The binder, an antibody Fv, covers a largely helical surface and its flanking loops on a DUF4160 domain-containing protein from an Alphaproteobacteria bacterium. This patch is rich in acidic side chains, mixed with arginines and hydrophobic residues. All structures and binding effects here are predicted by computer, and none was measured at the bench.

Target sequence: MRTKNATGPADHRVSRGPGRAGLGAEGQAGFEMANLRPERTGLPFVVFISQKGGARHDVRVKVARAPKVRPAEMVTVALRPSVRVVRGRLDPRDLDLLRHWLEINEQVIVDYWNGDIEYTEDALSALRQIEH

Starting binder: VH: QVQLQESGPGLVKPSETLSLTCSVSGASISDGYWIWIRQPAGKGLEWIGRFFSSGVTKYNPSLRSRVTMSVDTSKNQFSLKLTSVTAADTAVYYCARSNRSYYSGFAAYYWGQGTLVTVSS VL: DIQMTQSPATLSASVGDRVSITCRASQSVYSNVAWYQQKPGKAPKLLIYKGSNLESGVPSRFSGSGSGSEFTLTISSLQPDDFAIYYCQQTDQPPYTFGQGTKVEIK

Co-folded model of the target and the binder:
Amino acid sequence: MRTKNATGPADHRVSRGPGRAGLGAEGQAGFEMANLRPERTGLPFVVFISQKGGARHDVRVKVARAPKVRPAEMVTVALRPSVRVVRGRLDPRDLDLLRHWLEINEQVIVDYWNGDIEYTEDALSALRQIEH
Amino acid sequence: QVQLQESGPGLVKPSETLSLTCSVSGASISDGYWIWIRQPAGKGLEWIGRFFSSGVTKYNPSLRSRVTMSVDTSKNQFSLKLTSVTAADTAVYYCARSNRSYYSGFAAYYWGQGTLVTVSS
Amino acid sequence: DIQMTQSPATLSASVGDRVSITCRASQSVYSNVAWYQQKPGKAPKLLIYKGSNLESGVPSRFSGSGSGSEFTLTISSLQPDDFAIYYCQQTDQPPYTFGQGTKVEIK
Repeated sequence: MRTKNATGPADHRVSRGPGRAGLGAEGQAGFEMANLRPERTGLPFVVFISQKGGARHDVRVKVARAPKVRPAEMVTVALRPSVRVVRGRLDPRDLDLLRHWLEINEQVIVDYWNGDIEYTEDALSALRQIEH
Repeated sequence: QVQLQESGPGLVKPSETLSLTCSVSGASISDGYWIWIRQPAGKGLEWIGRFFSSGVTKYNPSLRSRVTMSVDTSKNQFSLKLTSVTAADTAVYYCARSNRSYYSGFAAYYWGQGTLVTVSS
Repeated sequence: DIQMTQSPATLSASVGDRVSITCRASQSVYSNVAWYQQKPGKAPKLLIYKGSNLESGVPSRFSGSGSGSEFTLTISSLQPDDFAIYYCQQTDQPPYTFGQGTKVEIK
């Protein structure tokens, strides 16, 4: 079992959508994101992956310098048709590192997004690190 | 290098169960996306299903009620069972694997040689 | 299920010709299309993945283009080794359906 991914109380809220998303505070719209600390990815920042939930867009991930940030401070990155920033900003070096990590893990991230890997722990254990 | 080879009976009677095994060398069955595809004579390719150790096995909805895939990690093999076969199930059956290292997505990169299964009384 | 429709079904061409095969998806698959070549009695061989990426060891005369719901495989100068059946496949979501195939044959 992985160690805990946060030091404080879990702050994410989840919708009661079609499945197995965790339960947040009563009925608020939202979705659960799993955070991936640098130790798990080999990246110099935190990556957040999620299931699709109610999203109308294709798979996206988010990036931040710390596990707890305001949503406006996260960088949103699409995987398909190519890895690209859709909200926020990353310098070119950070984007190149992220692109490599997303490309070697695309299958797992997409399966998690689509619910084909149901449990977060299974997705996390299947993700590969990049090498420095 | 990854190699895959199908094995199983070439002739199956109608209403019986088709059983095939794919033997894998050069990679662990615990890593990767493992696939069955079939091709009736003179026809196109039909995706049957895929297995990933940490995920839900996915089947083609057209076959889902009759198909089961399974894995034997100790033998580094994965298998296909298709129940209640008819002549329409006569085809060459391929096992395959995606290539996680080349960003190929879910495309089948490694293929077995294929094995013909004929359903006939 | 996403349907993949290839055209033409058969393509007659001479060595040296530039040929194109199209594949249309019944809904957007973004760039998640693969192309395969199959010769008689053999398993398919992956040529192109994710719409336009050439697989290692595939000659540079093969190229893929398109996005969304329309994709094209092009052979810039047809060689004798290229007479075969070609398949597209959407790799966006299960079932990962194939097109019905295009036979490229000598004129």

Numbering runs sequentially along each chain and follows no antibody convention. Binder residues are marked heavy or light, and unmarked residues belong to the target. Each round is compared with the working design, the best one so far.

What does the swap heavy R50->N do in CDR-H2? It ranks far lower and is dropped. The arginine forms salt bridges with the target's D111 and D116, whereas the variant cannot be placed reliably. Short, neutral asparagine presumably cannot replace a long, positive side chain between these acids.

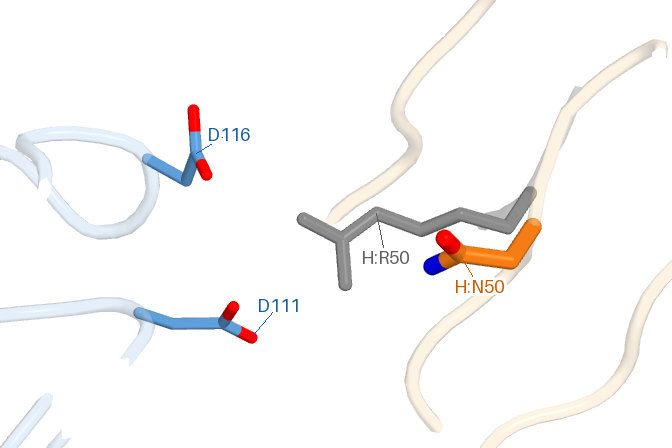
Heavy R50->N is shown near D111 and D116, with the old side chain gray, the new one orange and target residues blue. Throughout, dashed lines are the polar contacts of just the one model drawn; the description keeps to bonds found in a majority of the models.

How does heavy S101->N fare in CDR-H3? It ranks higher and becomes the working design. Serine only grazes R128, while asparagine hydrogen-bonds to it, probably helped by its extra reach. Elsewhere, light N32 gains a hydrogen bond to D58 and light K50 settles against R80, though heavy V56 loses its packing with D116.

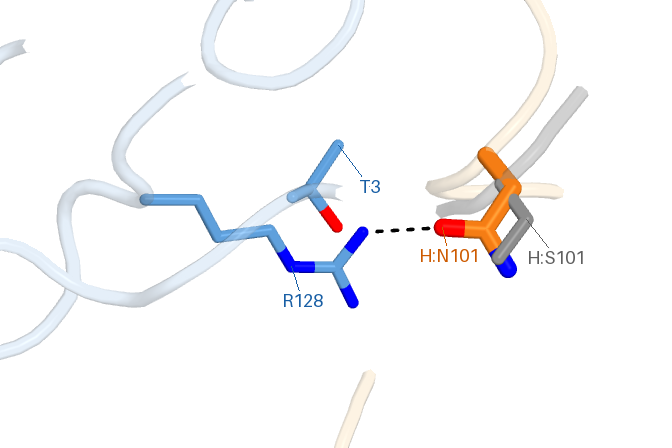
Heavy S101->N is shown with target T3 and R128.

What if heavy Y103->S in CDR-H3 accompanies light Y30->F and light N32->F in CDR-L1? The trio ranks about the same and is not kept. Light Y30 had hydrogen-bonded to K52 and the R56 backbone, but phenylalanine finds no lasting contact in the shifted pose. Light F32 loses hydrogen bonds yet lies against R80 and P81. Heavy S103 trades a hydrogen bond to the L79 backbone for one to E106. Gains and losses may cancel.

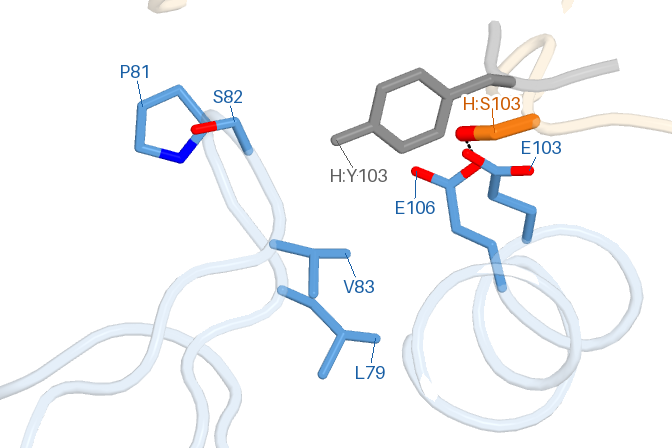
Heavy Y103->S is shown among target residues including L79, S82, E103 and E106.

Where does light Y30->E rank? It is far inferior by the score, so tyrosine stays. Besides its hydrogen bonds, the ring rests on H57 and D58; with glutamate, no dependable pose emerges. Losing those contacts while adding an acid near D58 is a plausible cause in this setting.

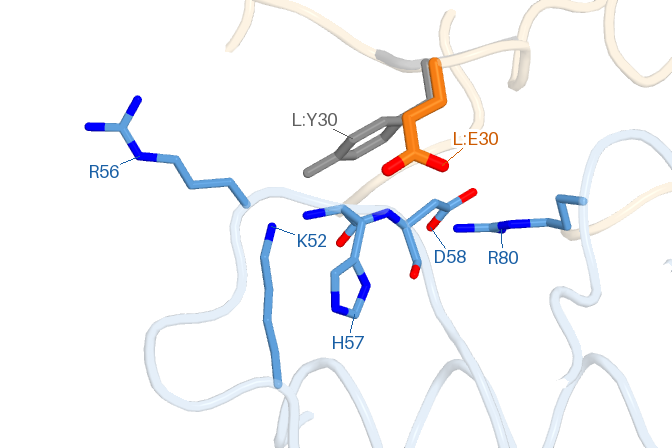
Light Y30->E is laid onto the earlier pose beside target K52, R56, H57, D58 and R80.

What comes of combining light Y30->Q, light N32->Y and, in CDR-L2, light K50->R? The set ranks lower and is discarded. The pose moves, and light Q30 makes only glancing contacts. Light Y32 still engages R80, but light R50 lacks the lysine's salt bridge to E106 despite keeping its charge. No single swap can be blamed.

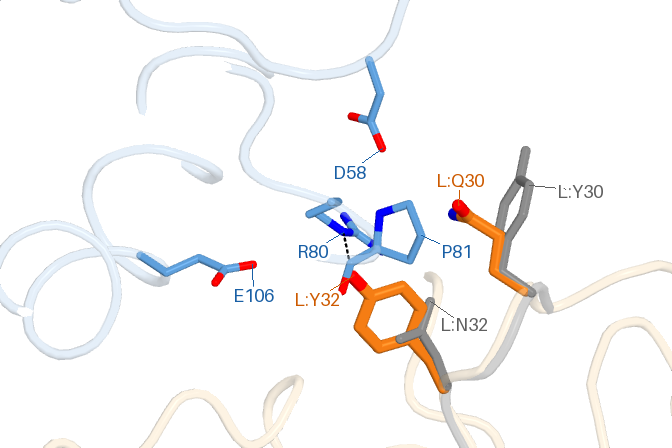
Light Y30->Q and light N32->Y appear near target D58, R80, P81 and E106, with the old binder laid onto the new pose.

What follows from heavy N99->T in CDR-H3? The design ranks much lower, and asparagine remains. It merely brushes Q107, so contacts do not explain why the variant has no convincing pose. Branched threonine might disturb the loop's shape.

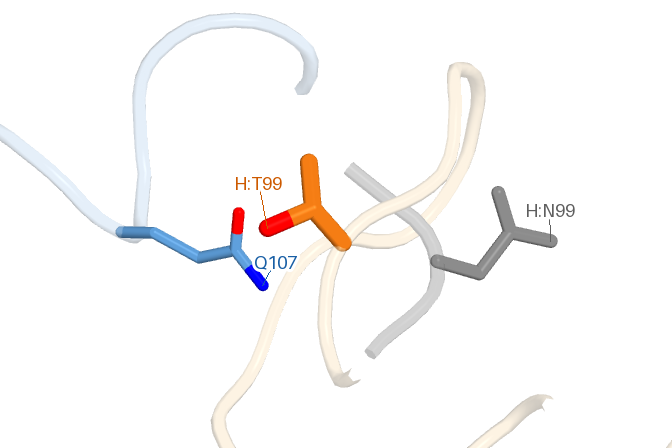
Heavy N99->T is laid onto the earlier pose near target Q107.

And next door, how does heavy S98->T compare? It is inferior by the score and is set aside. Serine's hydrogen bond to Q107 dwindles to a faint touch, and heavy Y103 loses its bond to the L79 backbone. The added methyl may turn the hydroxyl away or nudge the loop.

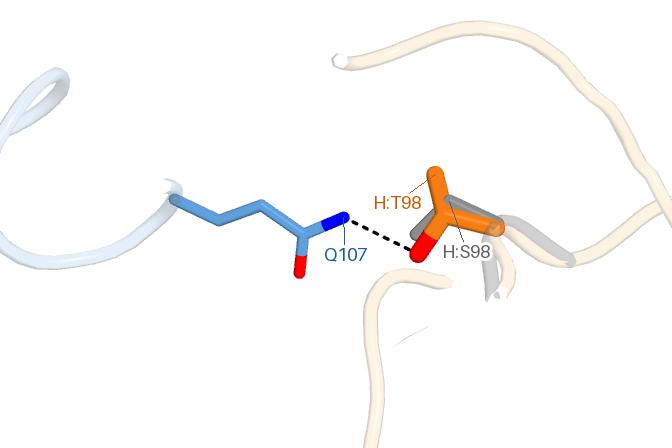
Heavy S98->T appears beside target Q107, with the old binder laid onto the new pose.

What happens with light Y30->D? It ranks far lower, leaving the working design unchanged. Tyrosine's contacts with K52, R56, H57 and D58 give way to an uncertain placement. As with glutamate, an acid seems a poor substitute while the ring holds those partners.

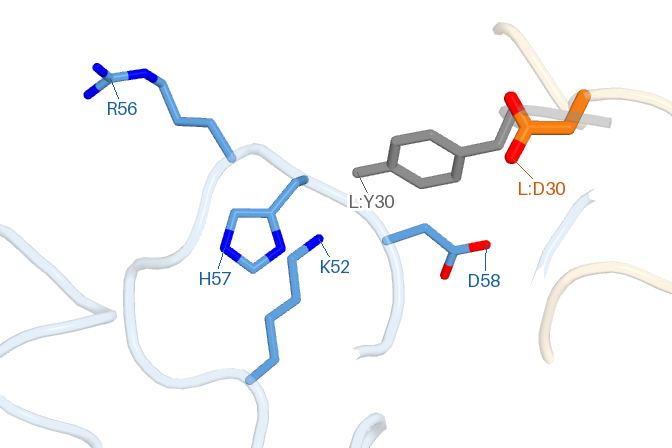
Light Y30->D is shown with target K52, R56, H57 and D58.

How does CDR-H3 take heavy F106->Y? This variant is far inferior by the score and is dropped. Phenylalanine nestles against Q107, V110 and D111, while tyrosine yields no trustworthy pose. The site probably lacks room or a suitable partner for the extra hydroxyl.

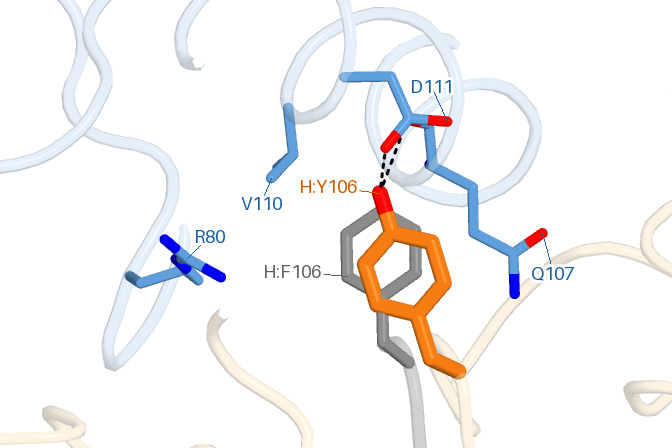
Heavy F106->Y is shown with target R80, Q107, V110 and D111.

What does light N32->Y do alone? It is superior by the score and is carried forward. Asparagine hydrogen-bonded to D58 and R80; tyrosine lies against R80 and E106 and hydrogen-bonds to the latter. A ring with a polar tip appears to suit this pair. As the pose shifts, heavy V56 and heavy S98 gain backbone hydrogen bonds to D116 and Q107 respectively, while heavy D31 loses its salt bridge to R128. The earlier losing trio thus contained a swap that helps by itself.

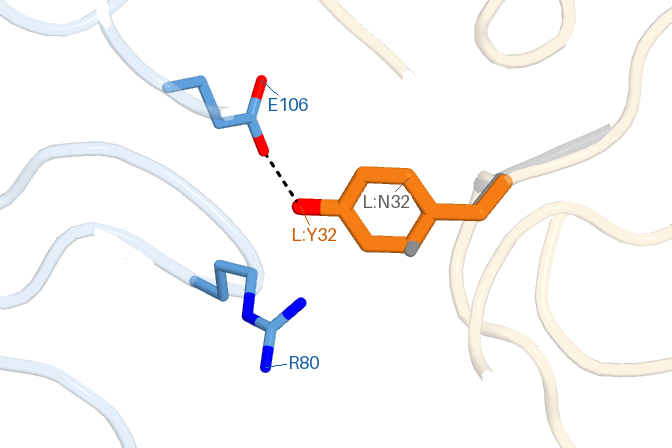
Light N32->Y appears near target R80 and E106, with the old binder laid onto the new pose.

How do heavy G105->S in CDR-H3, light Y30->D and light D92->F in CDR-L3 fare together? They rank higher, and all enter the working design. Light F92 leans on R80, which the aspartate by now scarcely reached. Heavy S105 keeps the backbone hydrogen bond to Q107, and heavy S104 adds another. Light D30 sits near the like-charged D58 but preserves contact with P81, the tyrosine's only remaining partner. With less to lose there, the acid may now be tolerable, though no swap can be credited individually.

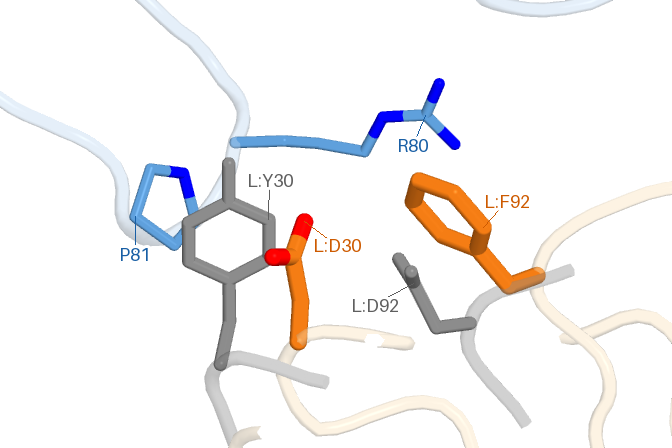
Light Y30->D and light D92->F are shown with target R80 and P81.

What is the effect of light F92->Y? The two are roughly level by the score, so phenylalanine stays. Either ring rests on R80, although the pose moves and heavy F106 loses its packing with D111. This position apparently accepts a hydroxyl without profiting from it.

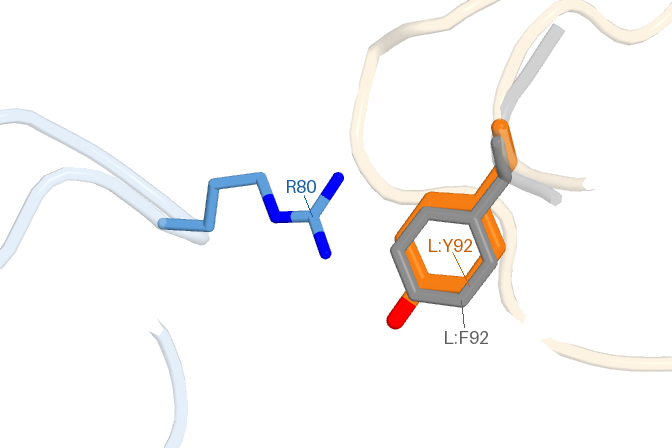
Light F92->Y is shown beside target R80.

Where does heavy F51->P in CDR-H2 leave the design? It ranks far lower and is rejected. The ring had touched A6, and the variant has no clear placement. Proline removes that ring and a backbone hydrogen-bond donor, and may distort the segment carrying heavy R50.

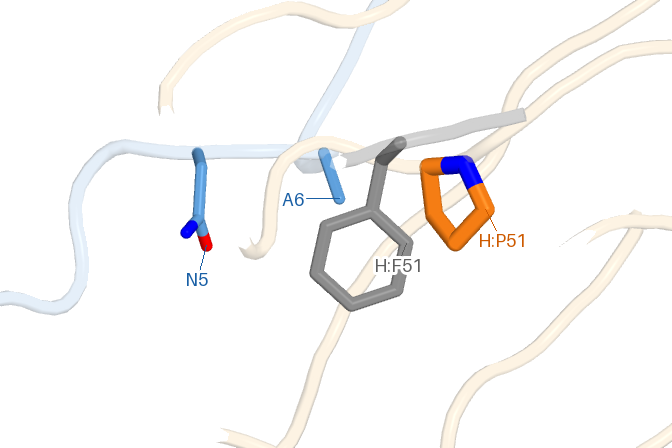
Heavy F51->P is laid onto the earlier pose near target N5 and A6.

How does heavy S105->T compare? It is much inferior by the score, and serine is retained. Its backbone bond to Q107 survives, but the pose shifts. Although new hydrogen bonds form, backbone bonds from heavy V56 to D116, heavy S98 to Q107 and heavy N101 to R128 disappear, and heavy R97 approaches the similarly positive R128. The extra methyl plausibly forces this rearrangement.

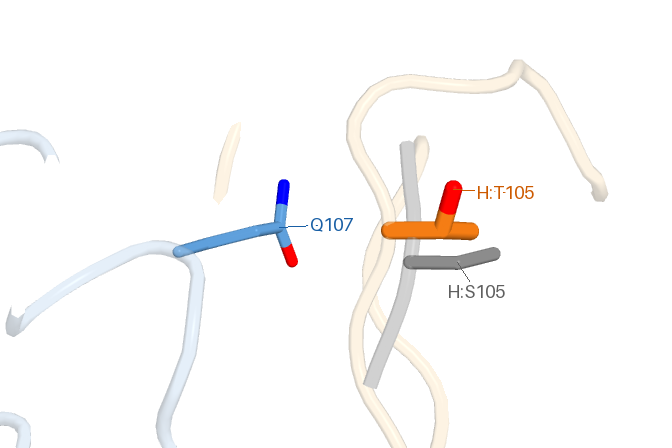
Heavy S105->T is shown beside target Q107.

The best design overall carries heavy S101->N, heavy G105->S, light Y30->D, light N32->Y and light D92->F. It ranks far higher than the start, with moderate confidence in its predicted interface.

Final binder: VH: QVQLQESGPGLVKPSETLSLTCSVSGASISDGYWIWIRQPAGKGLEWIGRFFSSGVTKYNPSLRSRVTMSVDTSKNQFSLKLTSVTAADTAVYYCARSNRNYYSSFAAYYWGQGTLVTVSS VL: DIQMTQSPATLSASVGDRVSITCRASQSVDSYVAWYQQKPGKAPKLLIYKGSNLESGVPSRFSGSGSGSEFTLTISSLQPDDFAIYYCQQTFQPPYTFGQGTKVEIK

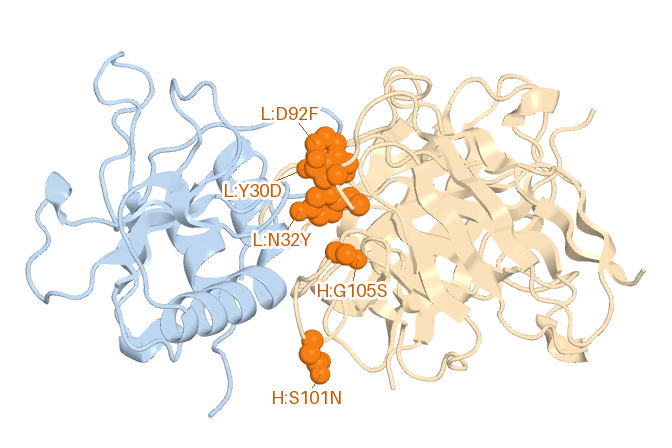
The whole final complex shows the target in pale blue and the binder in pale orange, with side chains that differ from the start as orange spheres.

For this target, the predictions favor positive side chains facing its acids: heavy R50 at D111 and D116, heavy K58 at D116, and light K50 at E106. They favor small residues at heavy 98 and 105, where CDR-H3 hydrogen-bonds to Q107, asparagine at heavy 99 and 101, and phenylalanine at heavy 106. Heavy Y33, heavy F52, heavy Y102 and heavy Y103 supply further modelled packing, though none was swapped alone. Around R80, aromatic rings are favored: tyrosine at light 32, and phenylalanine or tyrosine at light 92.

Predicted binding suffers from threonine at heavy 98, 99 or 105, a hydroxyl on heavy F106, proline at heavy 51, or asparagine at heavy 50. An acid at light 30 depends on context: it is costly while the tyrosine there has many partners, but tolerated alongside the other retained swaps.